The target is an IrrE N-terminal-like domain-containing protein.

Target sequence: MSRRKNKGAKVIWRKLGKERAWGQATIGENLIEIDPRLGAKRQLEVLCHEQGHLTFPEKTEAEIDRLGKDLANLLWAQNYRRVLISPNSKPPRIS

Starting nanobody, numbered sequentially along the chain: QVQLQESGGGLVQAGSSLRLACAATGSTISTYVMGWYRQAPGKQRGMVAIIFSRGSTDYADSVKGRFTISRDNAKNTVYLQMNSLKPEDTATYYCHAIPSDVTGYGYRTPDYWGQGTQVTVSS

All structures and binding effects below are computed predictions, not experimental measurements.

## Design 1: D101I and V102S

Both mutations lie in the nanobody's CDR3, where Asp101 makes a backbone hydrogen bond with target Ile27 and Val102 packs against target Gln24 and Thr26. The design scores below the starting nanobody, which remains the running best. No reliable pose emerges, and the two effects cannot be separated.

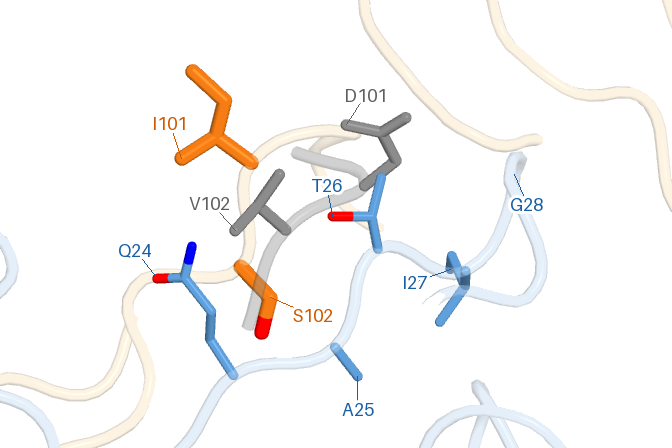
D101I and V102S overlaid on the earlier pose near target Gln24 to Gly28, with old side chains gray, new ones orange and target residues blue. Only one of the repeated predictions is pictured each time, with dashes for its possible hydrogen bonds; a bond that most other predictions lack is treated as absent in the text.

## Design 2: D58Y

Asp58 in CDR2 only grazes target Lys5. With tyrosine here, predicted affinity decreases and the binding mode is uncertain. So faint an original contact does not explain the loss.

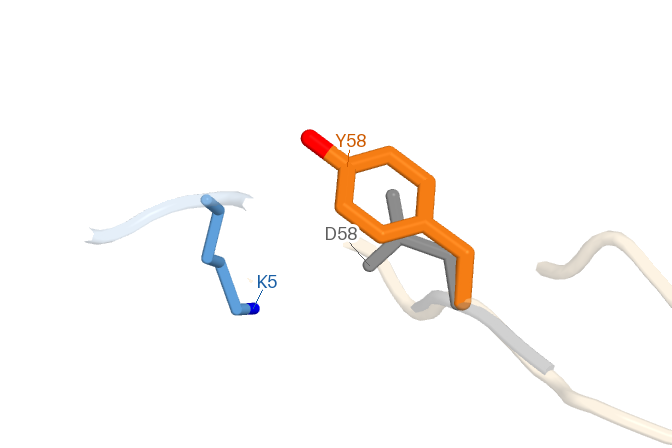
D58Y overlaid on the earlier pose, beside target Lys5.

## Design 3: R54H and V102L

Arg54 in CDR2 forms a salt bridge with target Glu29, and Val102 rests on target Gln24 and Thr26. The pair ranks lower than the running best, without a dependable pose. Either the lost charge or leucine's different shape could be responsible.

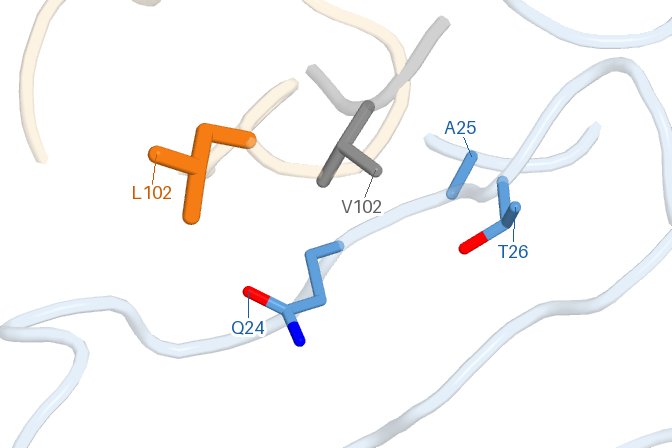
V102L with target Gln24, Ala25 and Thr26.

## Design 4: V102N

Here Val102, packed against the target's Gln24 and Thr26, changes alone. Predicted affinity falls, and the nanobody cannot be placed with confidence. Valine's β-branched side chain favors an extended backbone, which may suit this target strand better than serine, leucine or asparagine does.

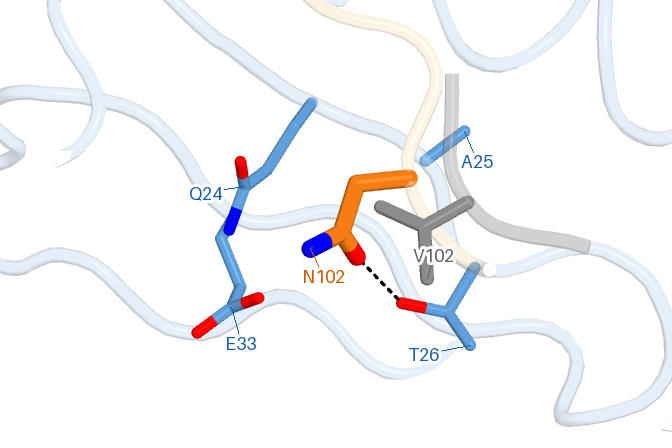
V102N with target Gln24, Ala25, Thr26 and Glu33.

## Design 5: D101S

This mutation replaces only Asp101, the backbone partner of target Ile27. It scores below the running best and yields no settled pose. Serine could make the same backbone bond, so the aspartate side chain may instead help shape CDR3.

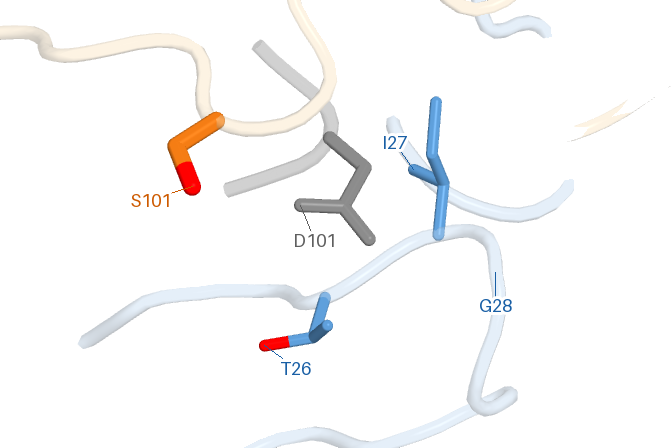
D101S overlaid on the earlier pose, near target Thr26, Ile27 and Gly28.

## Design 6: R54Y

Tyrosine replaces Arg54, the salt-bridge partner of target Glu29. The design ranks lower, and its pose is unresolved. Neither tyrosine nor histidine carries arginine's dependable positive charge, which probably matters in the starting design.

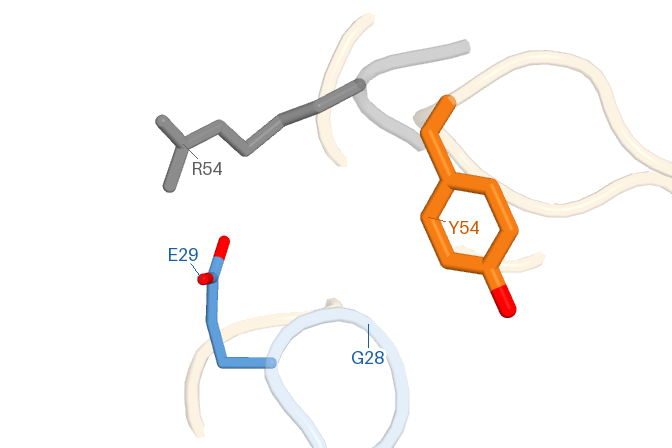
R54Y with target Gly28 and Glu29.

## Design 7: H96N

His96, at the base of CDR3, packs against target Glu58. Predicted affinity decreases with asparagine. The modelled placement is unreliable, but the smaller amide may cover the glutamate less well than the ring does.

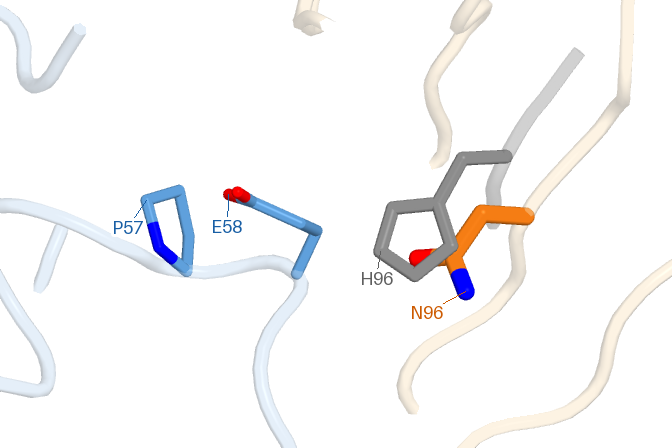
H96N with target Pro57 and Glu58.

## Design 8: F52W and Y107F

Phe52 in CDR2 lies against target Ile27 and Gly28, while Tyr107 in CDR3 brushes target Ala21 and Glu61. Together the mutations score below the running best and give no trustworthy pose. Tryptophan may be too bulky, though the lost hydroxyl at 107 could also matter.

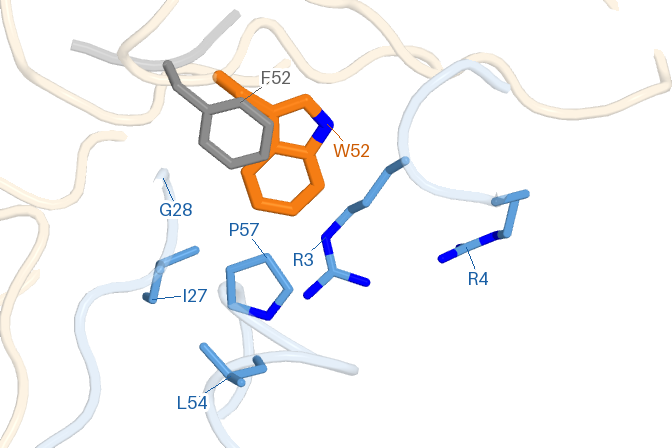
F52W with target Arg3, Arg4, Ile27, Gly28, Leu54 and Pro57.

## Design 9: T103I

Thr103 in CDR3 makes a backbone hydrogen bond with target Ala25 and packs on target His53. Predicted affinity increases sharply, and T103I enters the running best. Ile103 keeps both contacts and adds packing on target Ile27, while the nanobody's Arg108 now rests on target Glu61. Isoleucine retains threonine's β-branching but is larger and nonpolar, so it likely fills the space between Ile27 and His53 better.

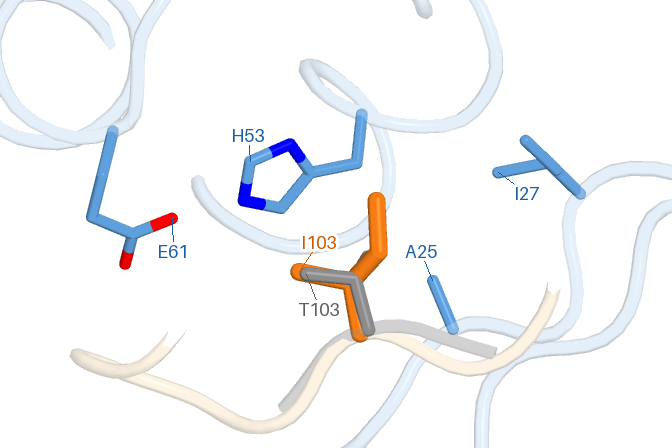
T103I with target Ala25, Ile27, His53 and Glu61.

## Design 10: S56A

Ser56 in CDR2 makes only glancing contact with target Met1 and Gly28. The design ranks about level with the running best and is not kept. Ala56 skims target Met1, Ser2 and Arg3, and the nanobody's Arg108 no longer packs on Glu61. The serine hydroxyl appears dispensable.

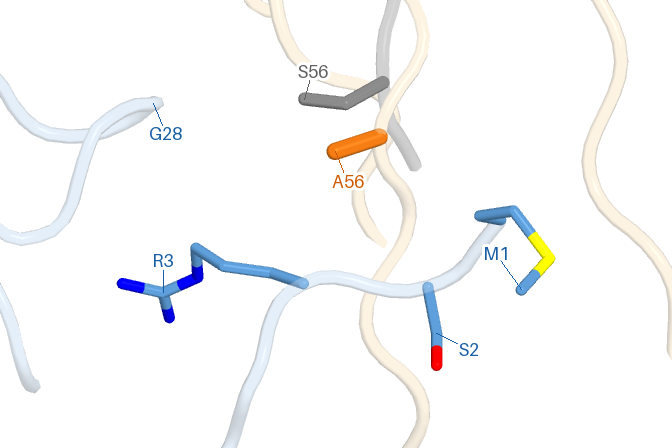
S56A with target Met1, Ser2, Arg3 and Gly28.

## Design 11: Y105R

Tyr105 in CDR3 packs against target Trp22, Gly23, Val46 and His49. It also hydrogen-bonds to Glu45 and makes backbone hydrogen bonds involving Gly23 and Glu50. The mutant scores far below the running best.

Arg105 retains most of these contacts, forms salt bridges with target Glu45 and Asp65, and hydrogen-bonds to His49. However, it sits near the positively charged target Arg42, and the nanobody's Gly106 loses its backbone bond to Glu61. The salt bridges apparently cannot offset the repulsion and the missing aromatic ring.

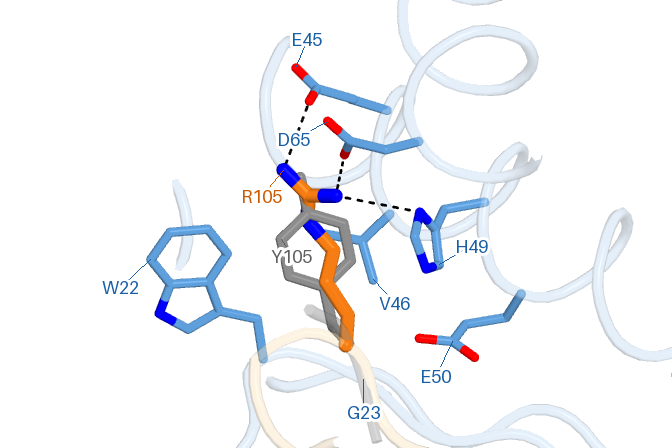
Y105R with target Trp22, Gly23, Glu45, Val46, His49, Glu50 and Asp65.

## Design 12: F52P and T57F

In CDR2, Phe52 packs on target Ile27 and Gly28, and Thr57 lightly touches target Met1, Ser2 and Arg3. The pair ranks higher, and both mutations are carried forward. Pro52 packs only on Gly28, and Phe57 has no lasting target contact.

Elsewhere, the nanobody's Ser56 gains a backbone hydrogen bond with target Gly28, framework Tyr37 regains its hydrogen bond to Glu58, and Ile50 packs on Pro57. CDR2 may be settling into a better fit, but neither mutation can be credited alone.

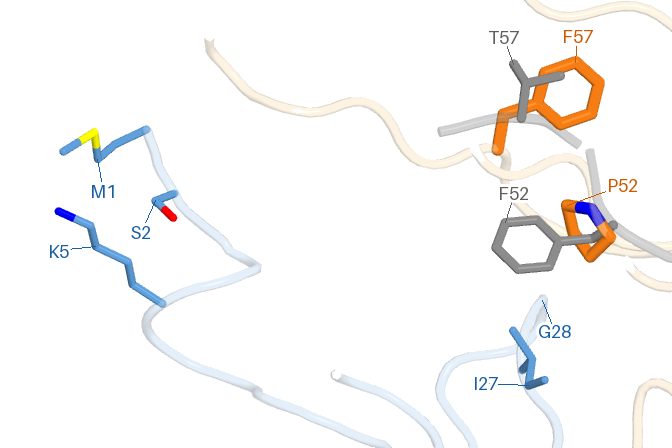
F52P and T57F with target Met1, Ser2, Lys5, Ile27 and Gly28.

## Design 13: I98M

Ile98 in CDR3 packs against target Pro57. Methionine raises predicted affinity and joins the running best. Met98 has the same partner, so the contacts alone do not explain the gain, although a flexible, unbranched chain may fit the proline ring more closely.

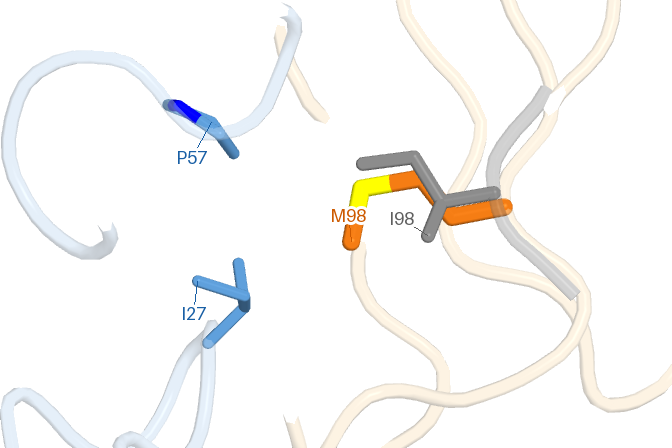
I98M with target Ile27 and Pro57.

## Design 14: Y105I

Isoleucine replaces Tyr105, which packs on target Trp22, Val46 and His49 and hydrogen-bonds to Glu45. This design scores below the running best. Ile105 keeps the backbone bonds and the packing on Val46 and His49 but reaches neither Trp22 nor Glu45. The nanobody's Arg108 also loses its bond to the target Lys59 backbone. Taken with Y105R, this suggests that the site favors an uncharged aromatic ring with a polar tip.

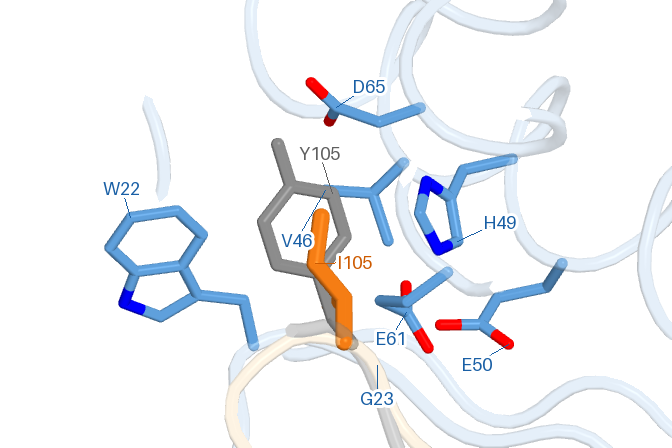
Y105I with target Trp22, Gly23, Val46, His49, Glu50, Glu61 and Asp65.

## Design 15: D58S

The nanobody's Asp58 lies in marginal contact with target Arg3 and Lys5. Predicted affinity is essentially unchanged, so the running best stands. Ser58 makes no persistent contact. The charge therefore seems unnecessary, and tyrosine's earlier penalty may reflect its bulk.

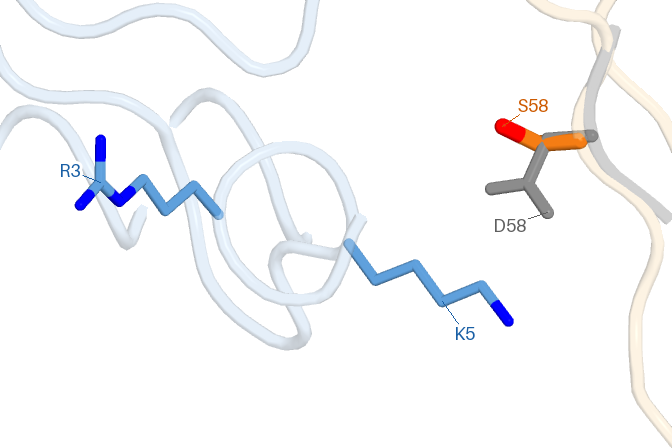
D58S with target Arg3 and Lys5.

## Design 16: S56R

Ser56 now shares a backbone hydrogen bond with target Gly28. The arginine variant scores about the same as the running best and is set aside. Arg56 preserves the bond while bringing a like charge near target Lys5. As with alanine, side-chain identity seems to matter little here.

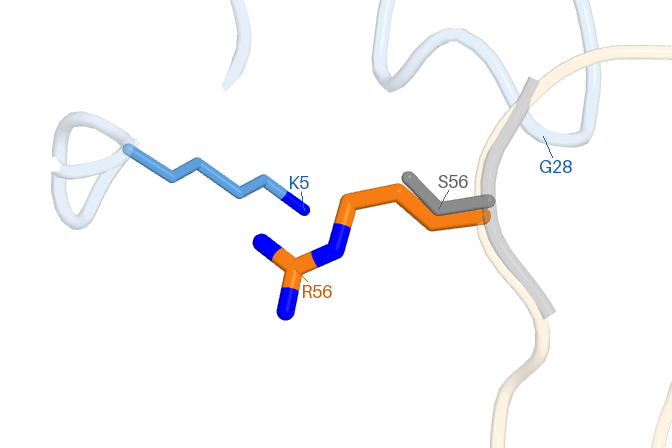
S56R with target Lys5 and Gly28.

## Design 17: G104R

Gly104 in CDR3 makes only slight contact with target Gly23, Gln24, Glu50 and Glu61. With arginine, the design ranks higher and becomes the running best. Arg104 packs on target Glu19, Ala21 and Gln24 and hydrogen-bonds to Gln24. The nanobody's Tyr107 gains a bond to the target Arg20 backbone, while Arg108 loses those to the Pro57 and Lys59 backbones. Covering surface that glycine leaves bare probably outweighs these losses.

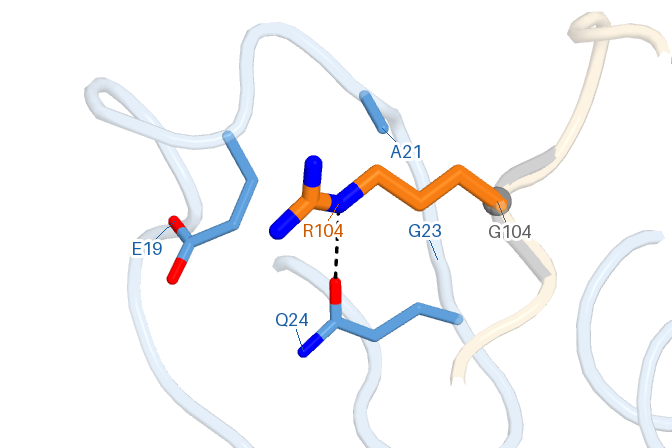
G104R with target Glu19, Ala21, Gly23 and Gln24.

## Overall best design

Design 17 carries F52P, T57F, I98M, T103I and G104R. It ranks far higher than the starting nanobody, and its interface is predicted with confidence.

Final sequence: QVQLQESGGGLVQAGSSLRLACAATGSTISTYVMGWYRQAPGKQRGMVAIIPSRGSFDYADSVKGRFTISRDNAKNTVYLQMNSLKPEDTATYYCHAMPSDVIRYGYRTPDYWGQGTQVTVSS

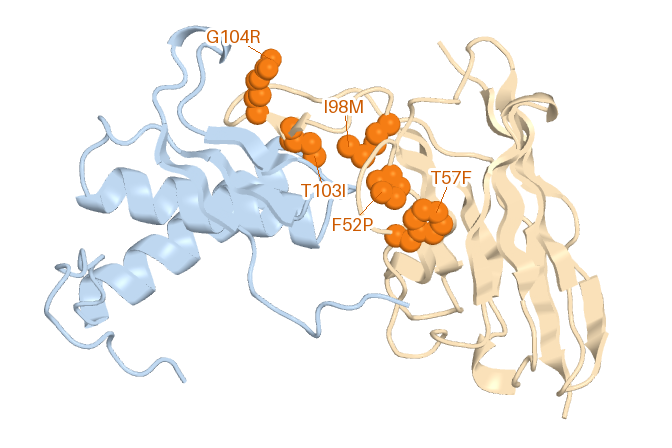
The final complex, with the target pale blue, the nanobody pale orange and side chains that differ from the start as orange spheres.

## What the predictions favor

The predictions favor a CDR3 that runs along the target from Gly23 to Ile27, held by backbone hydrogen bonds from nanobody residues 101, 103 and 105. The preferred side chains are aspartate at 101, valine at 102, a nonpolar isoleucine at 103, a long, hydrogen-bonding arginine at 104 and tyrosine at 105, against target Trp22, Val46 and His49.

At a second patch, the nanobody's Met98 covers target Pro57, while Tyr37, His96 and Trp113 pack around target Glu58. In CDR2, Pro52 and the Ser56 backbone meet target Gly28, with Pro52 supported only in combination with Phe57. Position 56 tolerates alanine or arginine, and position 58 tolerates serine.

The predictions argue against replacing Tyr105 with a charged or aliphatic residue, even when salt bridges result. They also disfavor asparagine at 96 or 102, serine at 101, and tyrosine at 54 or 58. These five were tried only in the starting design, and Arg54's salt bridge is not among the final contacts.